Q: The target is bacterial aspartate ammonia-lyase: MNLDKTQIGLAGEYYVLAQLTARGYIATLTLGNTKGIDILVTNQEINKFFKVEVKTTTNPHKIEKLFSDKPAFHWTMSKKHEDIKDSNLIYCFVLIENAGIMPKFYLVPSLAVAEYVKWQHEHWISTRPGVMKETSMRKFRIEMDDPNNYLDNWEIFK

The starting minibinder is: RDADEDAEFARFLRELLANAFEAITEHPNDEIIRLFVQDILDDYGDEPQFAAELAELRALLNR

Here is the predicted structure of the unmutated complex.
Amino acid sequence: MNLDKTQIGLAGEYYVLAQLTARGYIATLTLGNTKGIDILVTNQEINKFFKVEVKTTTNPHKIEKLFSDKPAFHWTMSKKHEDIKDSNLIYCFVLIENAGIMPKFYLVPSLAVAEYVKWQHEHWISTRPGVMKETSMRKFRIEMDDPNNYLDNWEIFK
Amino acid sequence: RDADEDAEFARFLRELLANAFEAITEHPNDEIIRLFVQDILDDYGDEPQFAAELAELRALLNR
């Protein structure tokens, strides 16, 4: 029986919280009305804090020929993410393949996410039939071979 | 993890489905439109709040 979308999102957040805590960071979930930030992280060794937004999917990889001949994982984003460029904001994209195995965690700076989200939408507009109306929906994609080395990039908090 | 994100997702998906219905109804044999519809079904085909709409979209794609 598949989890609903709220449970999937919570599971992703709890996994990320546990990962950060196990690595020695002070990590705290935000209240539910804190927009765009799921976890606050403190690296006490360097007196630095980070904001983490968690995006979780259970969708398998696929080939989207409009973008690449390579299989990629994807997460739903929105138009607002094109404009969020905060050096202290890190996205953690979580892939839950099976409840019984550890998820994959991709750590990505907000600048890289904003640049990709903008590019992918402009690319989609340039290649779509003119009858298809645009929406505020966006995607972030990571190819399975992970060319930017985002997988397990926990070093981003050091 | 908040109610606003759930509402935003539902609004986005409703808009996306409306666009997909219009496009494939008017251009049922356009290959790019068919790939777009298939991508929606791959990504969101099991969303329970849109089950009826997704079933109809699936039927249109299979014609």

A: All structures and binding outcomes here are computed predictions, not measurements.

Q: Does changing the binder's aspartate 42 to asparagine weaken binding?

A: Yes, it is predicted to, so the starting design stays. Asp42 only grazes target Lys62, yet with asparagine the binder cannot be placed reliably. The lost negative charge may matter, but so slight a contact explains little.

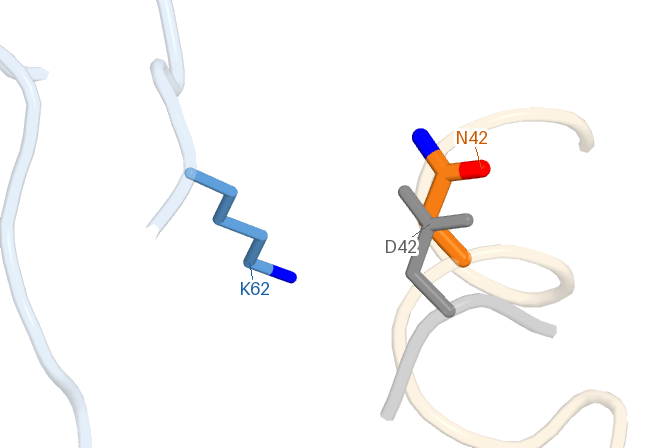
Aspartate 42 to asparagine near target Lys62, with the old side chain gray, the new one orange and target residues blue. These views use one predicted model apiece and draw its polar contacts as dashes; some don't hold up in repeat predictions, and the text doesn't count them.

Q: Could aspartate 2 to lysine cost the binder some of its grip?

A: No, the predicted grip stays about as before, and the substitution is not kept. This loop residue goes from brushing target Gly32 to brushing target Thr6, probably too peripheral for its charge to count.

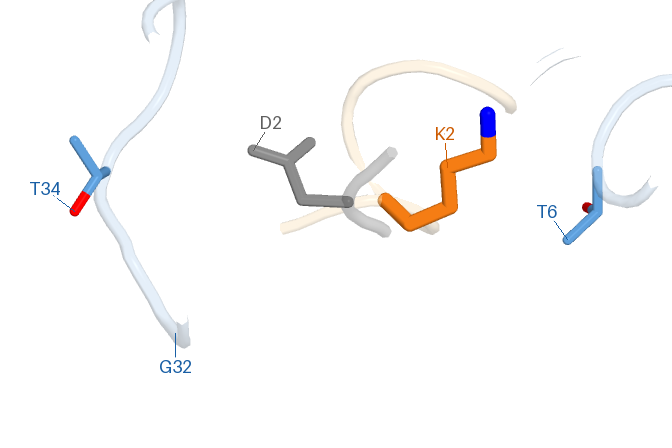
Aspartate 2 to lysine, with target Thr6, Gly32 and Thr34.

Q: How would binding shift if the binder took on asparagine 19 to aspartate?

A: It is not expected to shift, so Asn19 stays. This first-helix residue still rests against target Lys133 but loses its hydrogen bond to that residue's backbone. Binder Glu22 also loses its salt bridge to the same lysine, suggesting neither link is essential.

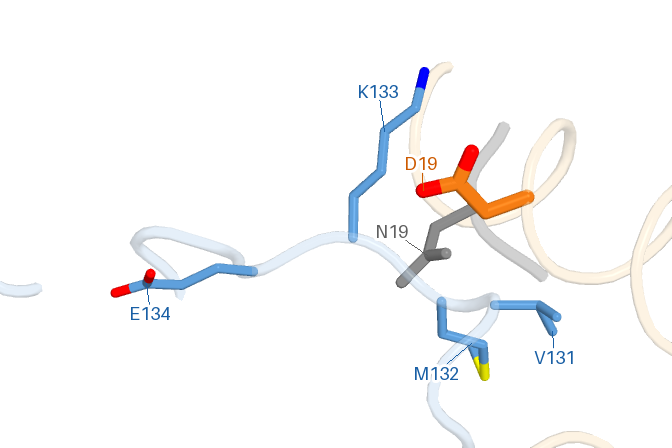
Asparagine 19 to aspartate, with target Val131, Met132, Lys133 and Glu134.

Q: Is the tyrosine 44 to phenylalanine candidate a tighter or looser binder than the best design so far?

A: Neither; predicted affinity is about the same, and Tyr44 stays. Removing the hydroxyl ends a hydrogen bond to target Thr76, but the ring still lies against target Met137, which may be the more useful contact.

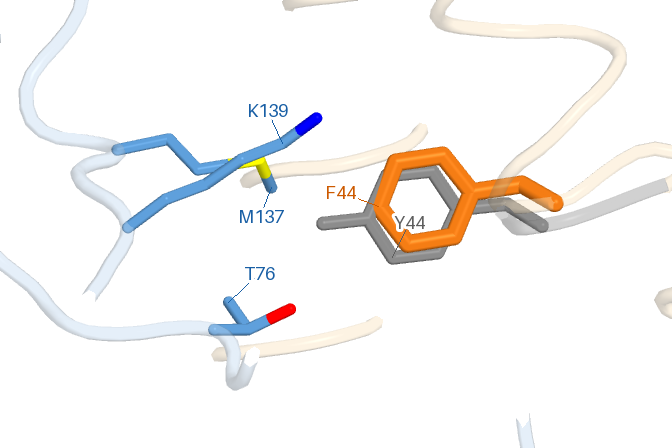
Tyrosine 44 to phenylalanine, with target Thr76, Met137 and Lys139.

Q: How should aspartate 43 to leucine rank against the best design so far?

A: Below it in predicted binding. From the second helix, Asp43 forms salt bridges with target Lys62 and Lys139 and hydrogen bonds with target His74 and Asn59. Leucine yields no dependable pose, plausibly because a nonpolar side chain cannot pair with those lysines.

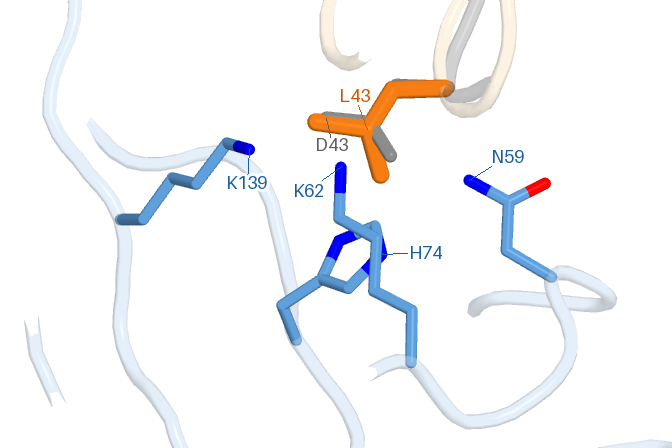
Aspartate 43 to leucine, overlaid on the earlier pose, with target Asn59, Lys62, His74 and Lys139.

Q: Would aspartate 39 to isoleucine make a stronger or weaker candidate?

A: Weaker, the predictions suggest. Asp39, a helical turn from binder Asp43, makes a salt bridge and a backbone hydrogen bond with target Lys62. Isoleucine leaves the binder's placement uncertain, so losing that pairing may outweigh any relief from repulsion by nearby target Glu64.

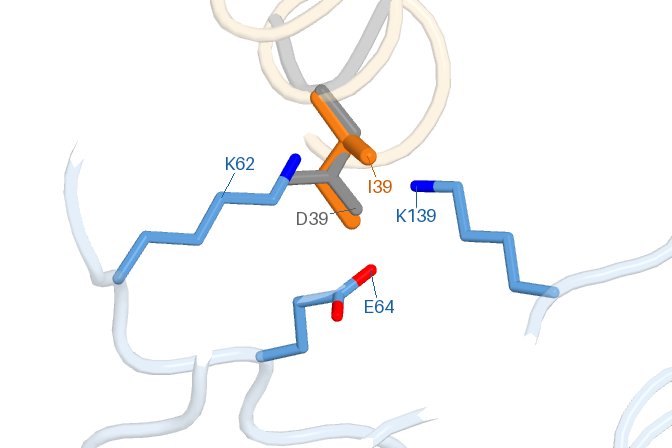
Aspartate 39 to isoleucine, overlaid on the earlier pose, with target Lys62, Glu64 and Lys139.

Q: Does phenylalanine 36 to glutamine weaken binding?

A: No, it greatly strengthens predicted binding, and this becomes the best design so far. Phe36, in the second helix, sits against target Trp124 and Met132. Glutamine keeps both contacts, reaches target Leu66, and hydrogen bonds to target Thr127 and the Trp124 backbone. Its amide seems to satisfy polar groups that a phenyl ring cannot. Elsewhere, binder Phe9 and Leu13 gain contact with target Met137.

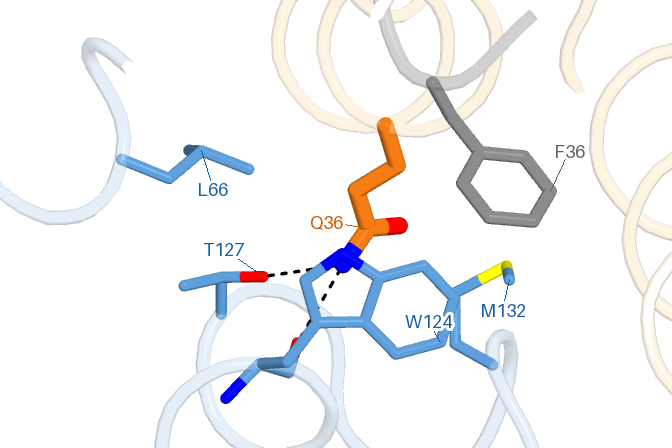
Phenylalanine 36 to glutamine, with target Leu66, Trp124, Thr127 and Met132.

Q: With Gln36 in place, could aspartate 43 to glutamate cost the binder some grip?

A: Yes, the modelled grip loosens sharply. Asp43 still bridges target Lys62 and Lys139, whereas glutamate gives no reliable pose despite its matching charge. The extra methylene may put the carboxylate out of position.

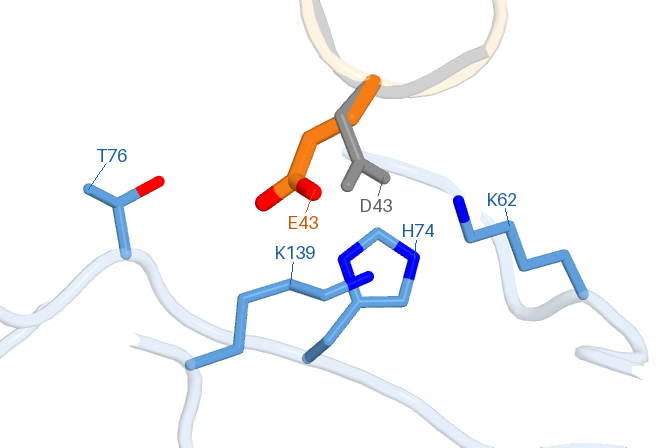
Aspartate 43 to glutamate, overlaid on the earlier pose, with target Lys62, His74, Thr76 and Lys139.

Q: How would binding shift with aspartate 42 to lysine?

A: It is expected to weaken greatly. Asp42 merely skims target Lys62, but the lysine candidate has no convincing placement. Repulsion between the lysines is a plausible cause, consistent with the smaller loss for neutral asparagine.

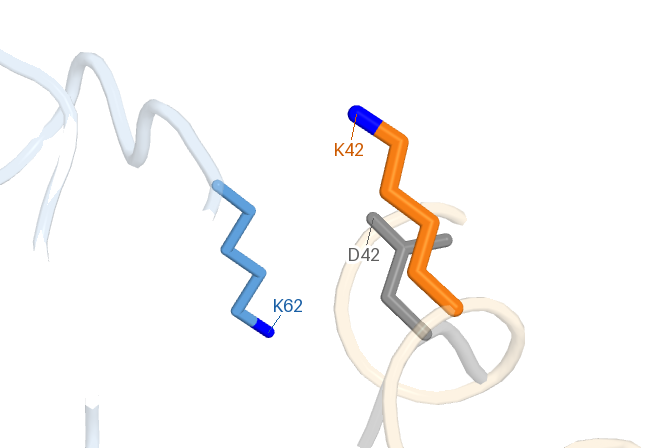
Aspartate 42 to lysine, with target Lys62.

Q: Does aspartate 30 to asparagine give a tighter or looser binder?

A: Looser, by prediction. Asp30, in the loop between the helices, lies against target Arg128 and forms a salt bridge with it. Asn30 only brushes target Pro129. The two side chains are similar in size, which points to charge as the useful feature.

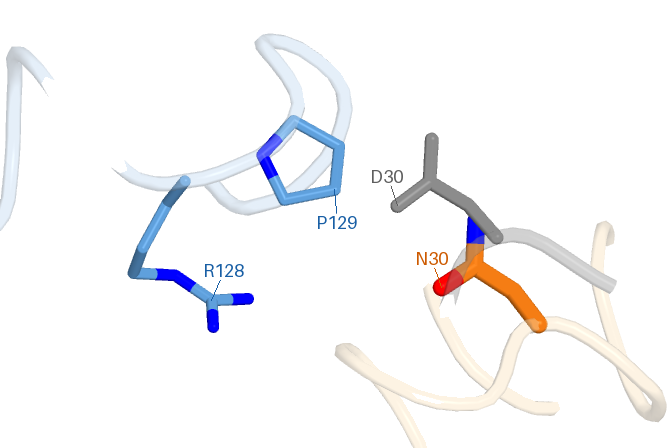
Aspartate 30 to asparagine, with target Arg128 and Pro129.

Q: Where does glutamate 22 to tryptophan rank against the best design so far?

A: Far below it in computed binding. Glu22, in the first helix, pairs with target Lys133, while tryptophan leaves no trustworthy pose. That salt bridge vanishes harmlessly in the Asp19 candidate, so the bulky ring is the likelier problem.

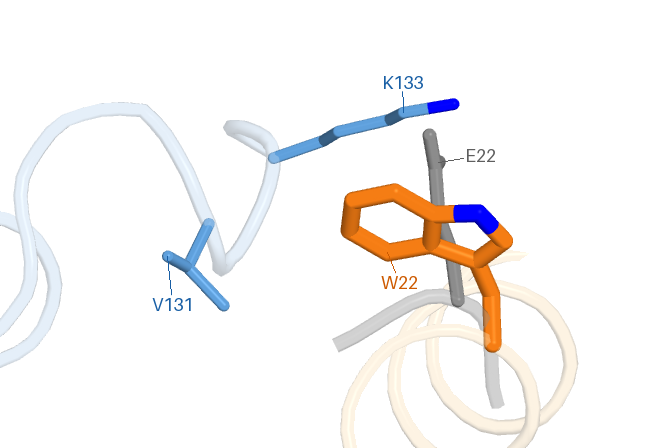
Glutamate 22 to tryptophan, with target Val131 and Lys133.

Q: Would glutamate 15 to lysine be a stronger or weaker candidate?

A: Much weaker, as modelled. From the first helix, Glu15 touches target Thr135 and hydrogen bonds to target Ser136, including its backbone. Lysine's side chain cannot accept hydrogen bonds, which may be why no clear binding arrangement emerges.

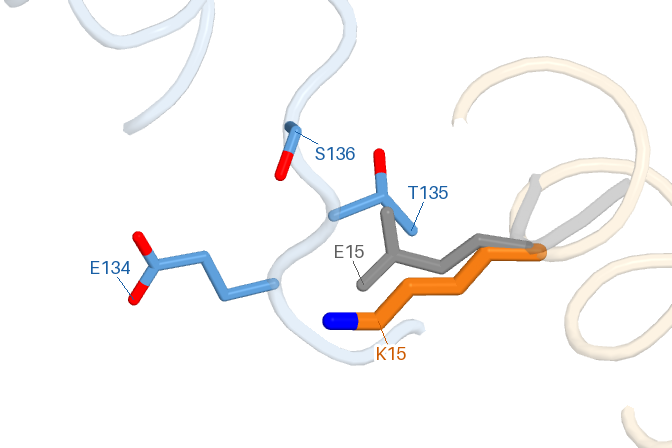
Glutamate 15 to lysine, overlaid on the earlier pose, with target Glu134, Thr135 and Ser136.

Q: Does glutamine 36 to isoleucine weaken binding?

A: Yes, predicted binding falls steeply. Isoleucine contacts target Leu66, Pro129 and Met132, but loses target Trp124 and glutamine's hydrogen bonds. Hydrophobic contact alone appears a poor replacement here.

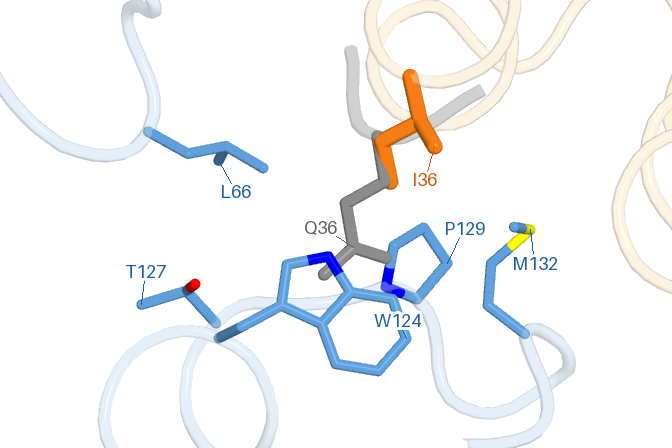
Glutamine 36 to isoleucine, with target Leu66, Trp124, Thr127, Pro129 and Met132.

Q: Could leucine 13 to alanine loosen the binder's grip?

A: No, the computed grip is much the same, and Leu13 stays. Alanine gives up leucine's contact with target Met137. New contacts elsewhere, such as binder Phe12 against target Thr76, may compensate.

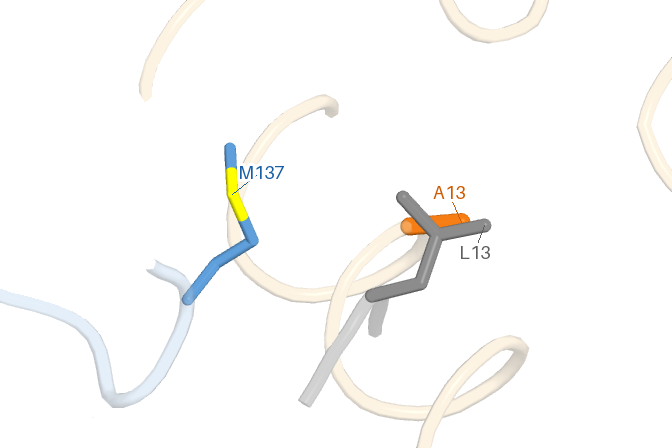
Leucine 13 to alanine, with target Met137.

Q: How would binding respond to phenylalanine 12 to asparagine?

A: It is predicted to strengthen, making this the best design so far. In the first helix, Phe12 lies against target Ser78 and Ser136, while Asn12 meets target Ser136 and Met137. Binder Glu8 gains a hydrogen bond to target Ser78 and contact with target Lys80. A smaller, polar residue may suit this serine-lined patch and leave room for Glu8.

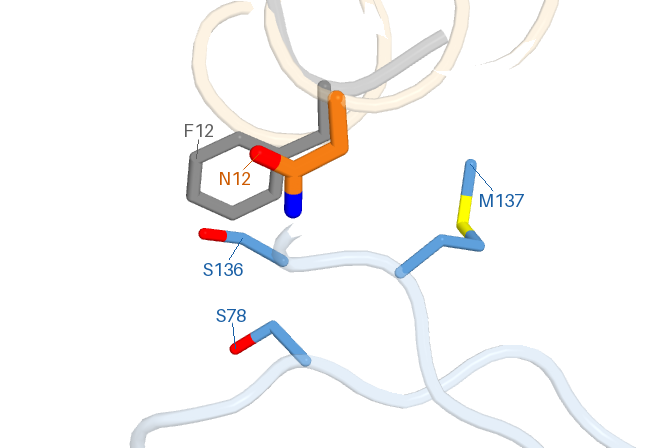
Phenylalanine 12 to asparagine, with target Ser78, Ser136 and Met137.

Q: With Asn12 carried forward, does glutamine 36 to phenylalanine make the binder tighter or looser?

A: Looser, according to the prediction. The restored ring touches target Trp124 and Met132 but gives up target Leu66 and the amide's hydrogen bonds. Glutamine is thus favored with either residue at binder position 12.

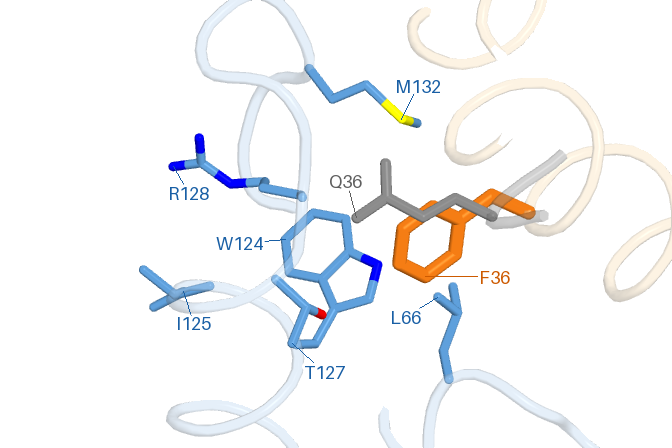
Glutamine 36 to phenylalanine, with target Leu66, Trp124, Thr127 and Met132.

Q: How does glutamate 22 to aspartate rank against the best design so far?

A: About level in predicted binding, so Glu22 stays. The shorter side chain loses the salt bridge to target Lys133 and finds no lasting contact, again suggesting that this bridge is dispensable.

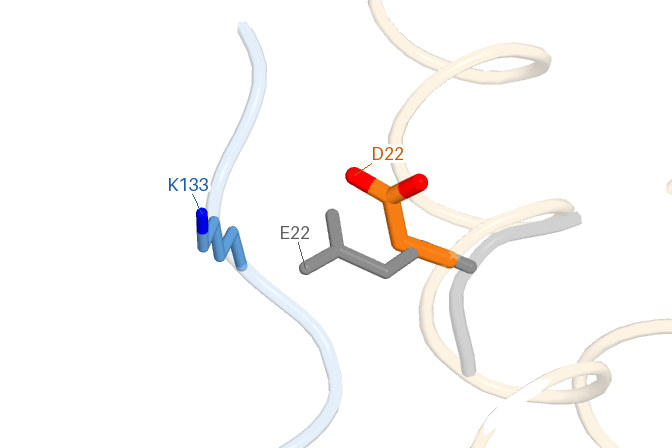
Glutamate 22 to aspartate, with target Lys133.

Q: Would isoleucine 33 to valine give a stronger or weaker candidate?

A: Neither; it looks equivalent in the predictions and is not kept. Ile33, in the second helix, rests on target Arg128 and Val131, which the smaller valine scarcely reaches. Close packing here seems to add little.

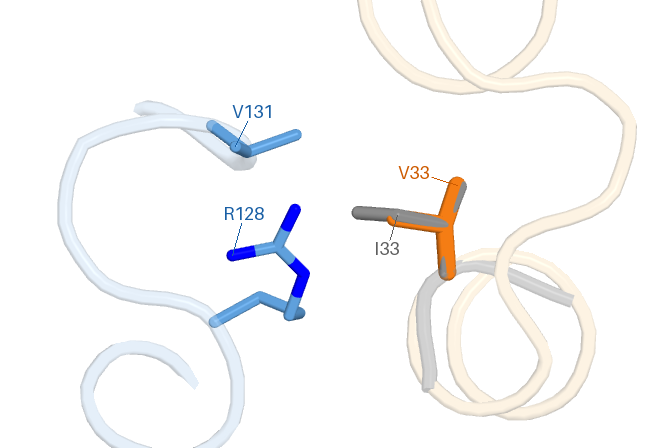
Isoleucine 33 to valine, with target Arg128 and Val131.

Q: Does aspartate 42 to proline weaken binding?

A: Yes, it is expected to. Asp42 now sits against target Lys62, which proline hardly meets, and distant binder Asn19 and Ala23 also lose contacts. Proline may distort the second helix, and like asparagine and lysine it removes the negative charge.

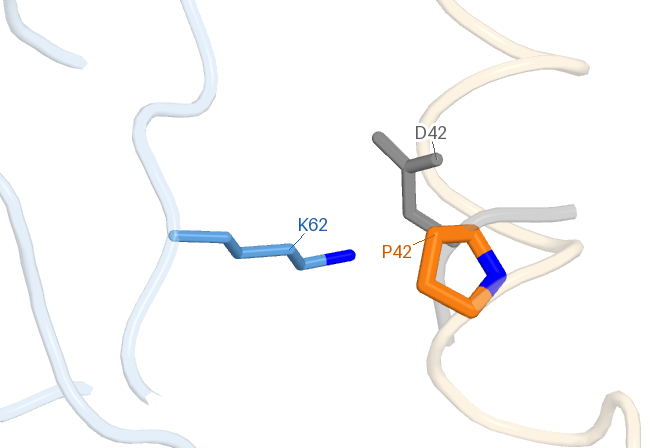
Aspartate 42 to proline, with target Lys62.

Q: Which design ranks best overall?

A: The one combining phenylalanine 36 to glutamine with phenylalanine 12 to asparagine. Its interface is confidently modelled, and its predicted binding is far better than the start's: RDADEDAEFARNLRELLANAFEAITEHPNDEIIRLQVQDILDDYGDEPQFAAELAELRALLNR

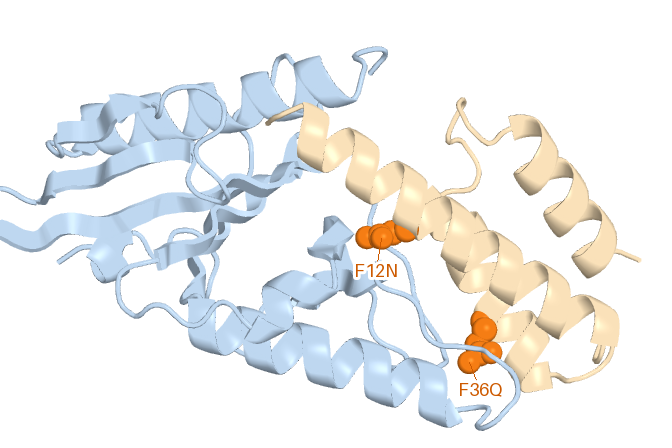
The whole complex, with the target pale blue, the binder pale orange and the substituted side chains as orange spheres.

Q: What does this target want from a binder?

A: The predictions favor glutamine at binder position 36, where it both packs and hydrogen bonds around target Trp124 and Thr127, and the small, polar asparagine at position 12 beside target Ser136. They also favor well-placed acids: binder Asp39, Asp42 and Asp43 around target Lys62, with Asp43 reaching target Lys139, binder Asp30 at target Arg128, and binder Glu15 at target Ser136.

Binder positions 2, 13, 19, 33 and 44 tolerate the substitutions tried, and position 22 accepts aspartate. The predictions argue against purely hydrophobic side chains at 36, tryptophan at 22, lengthening Asp43, and removing or reversing the charge on those well-placed acids.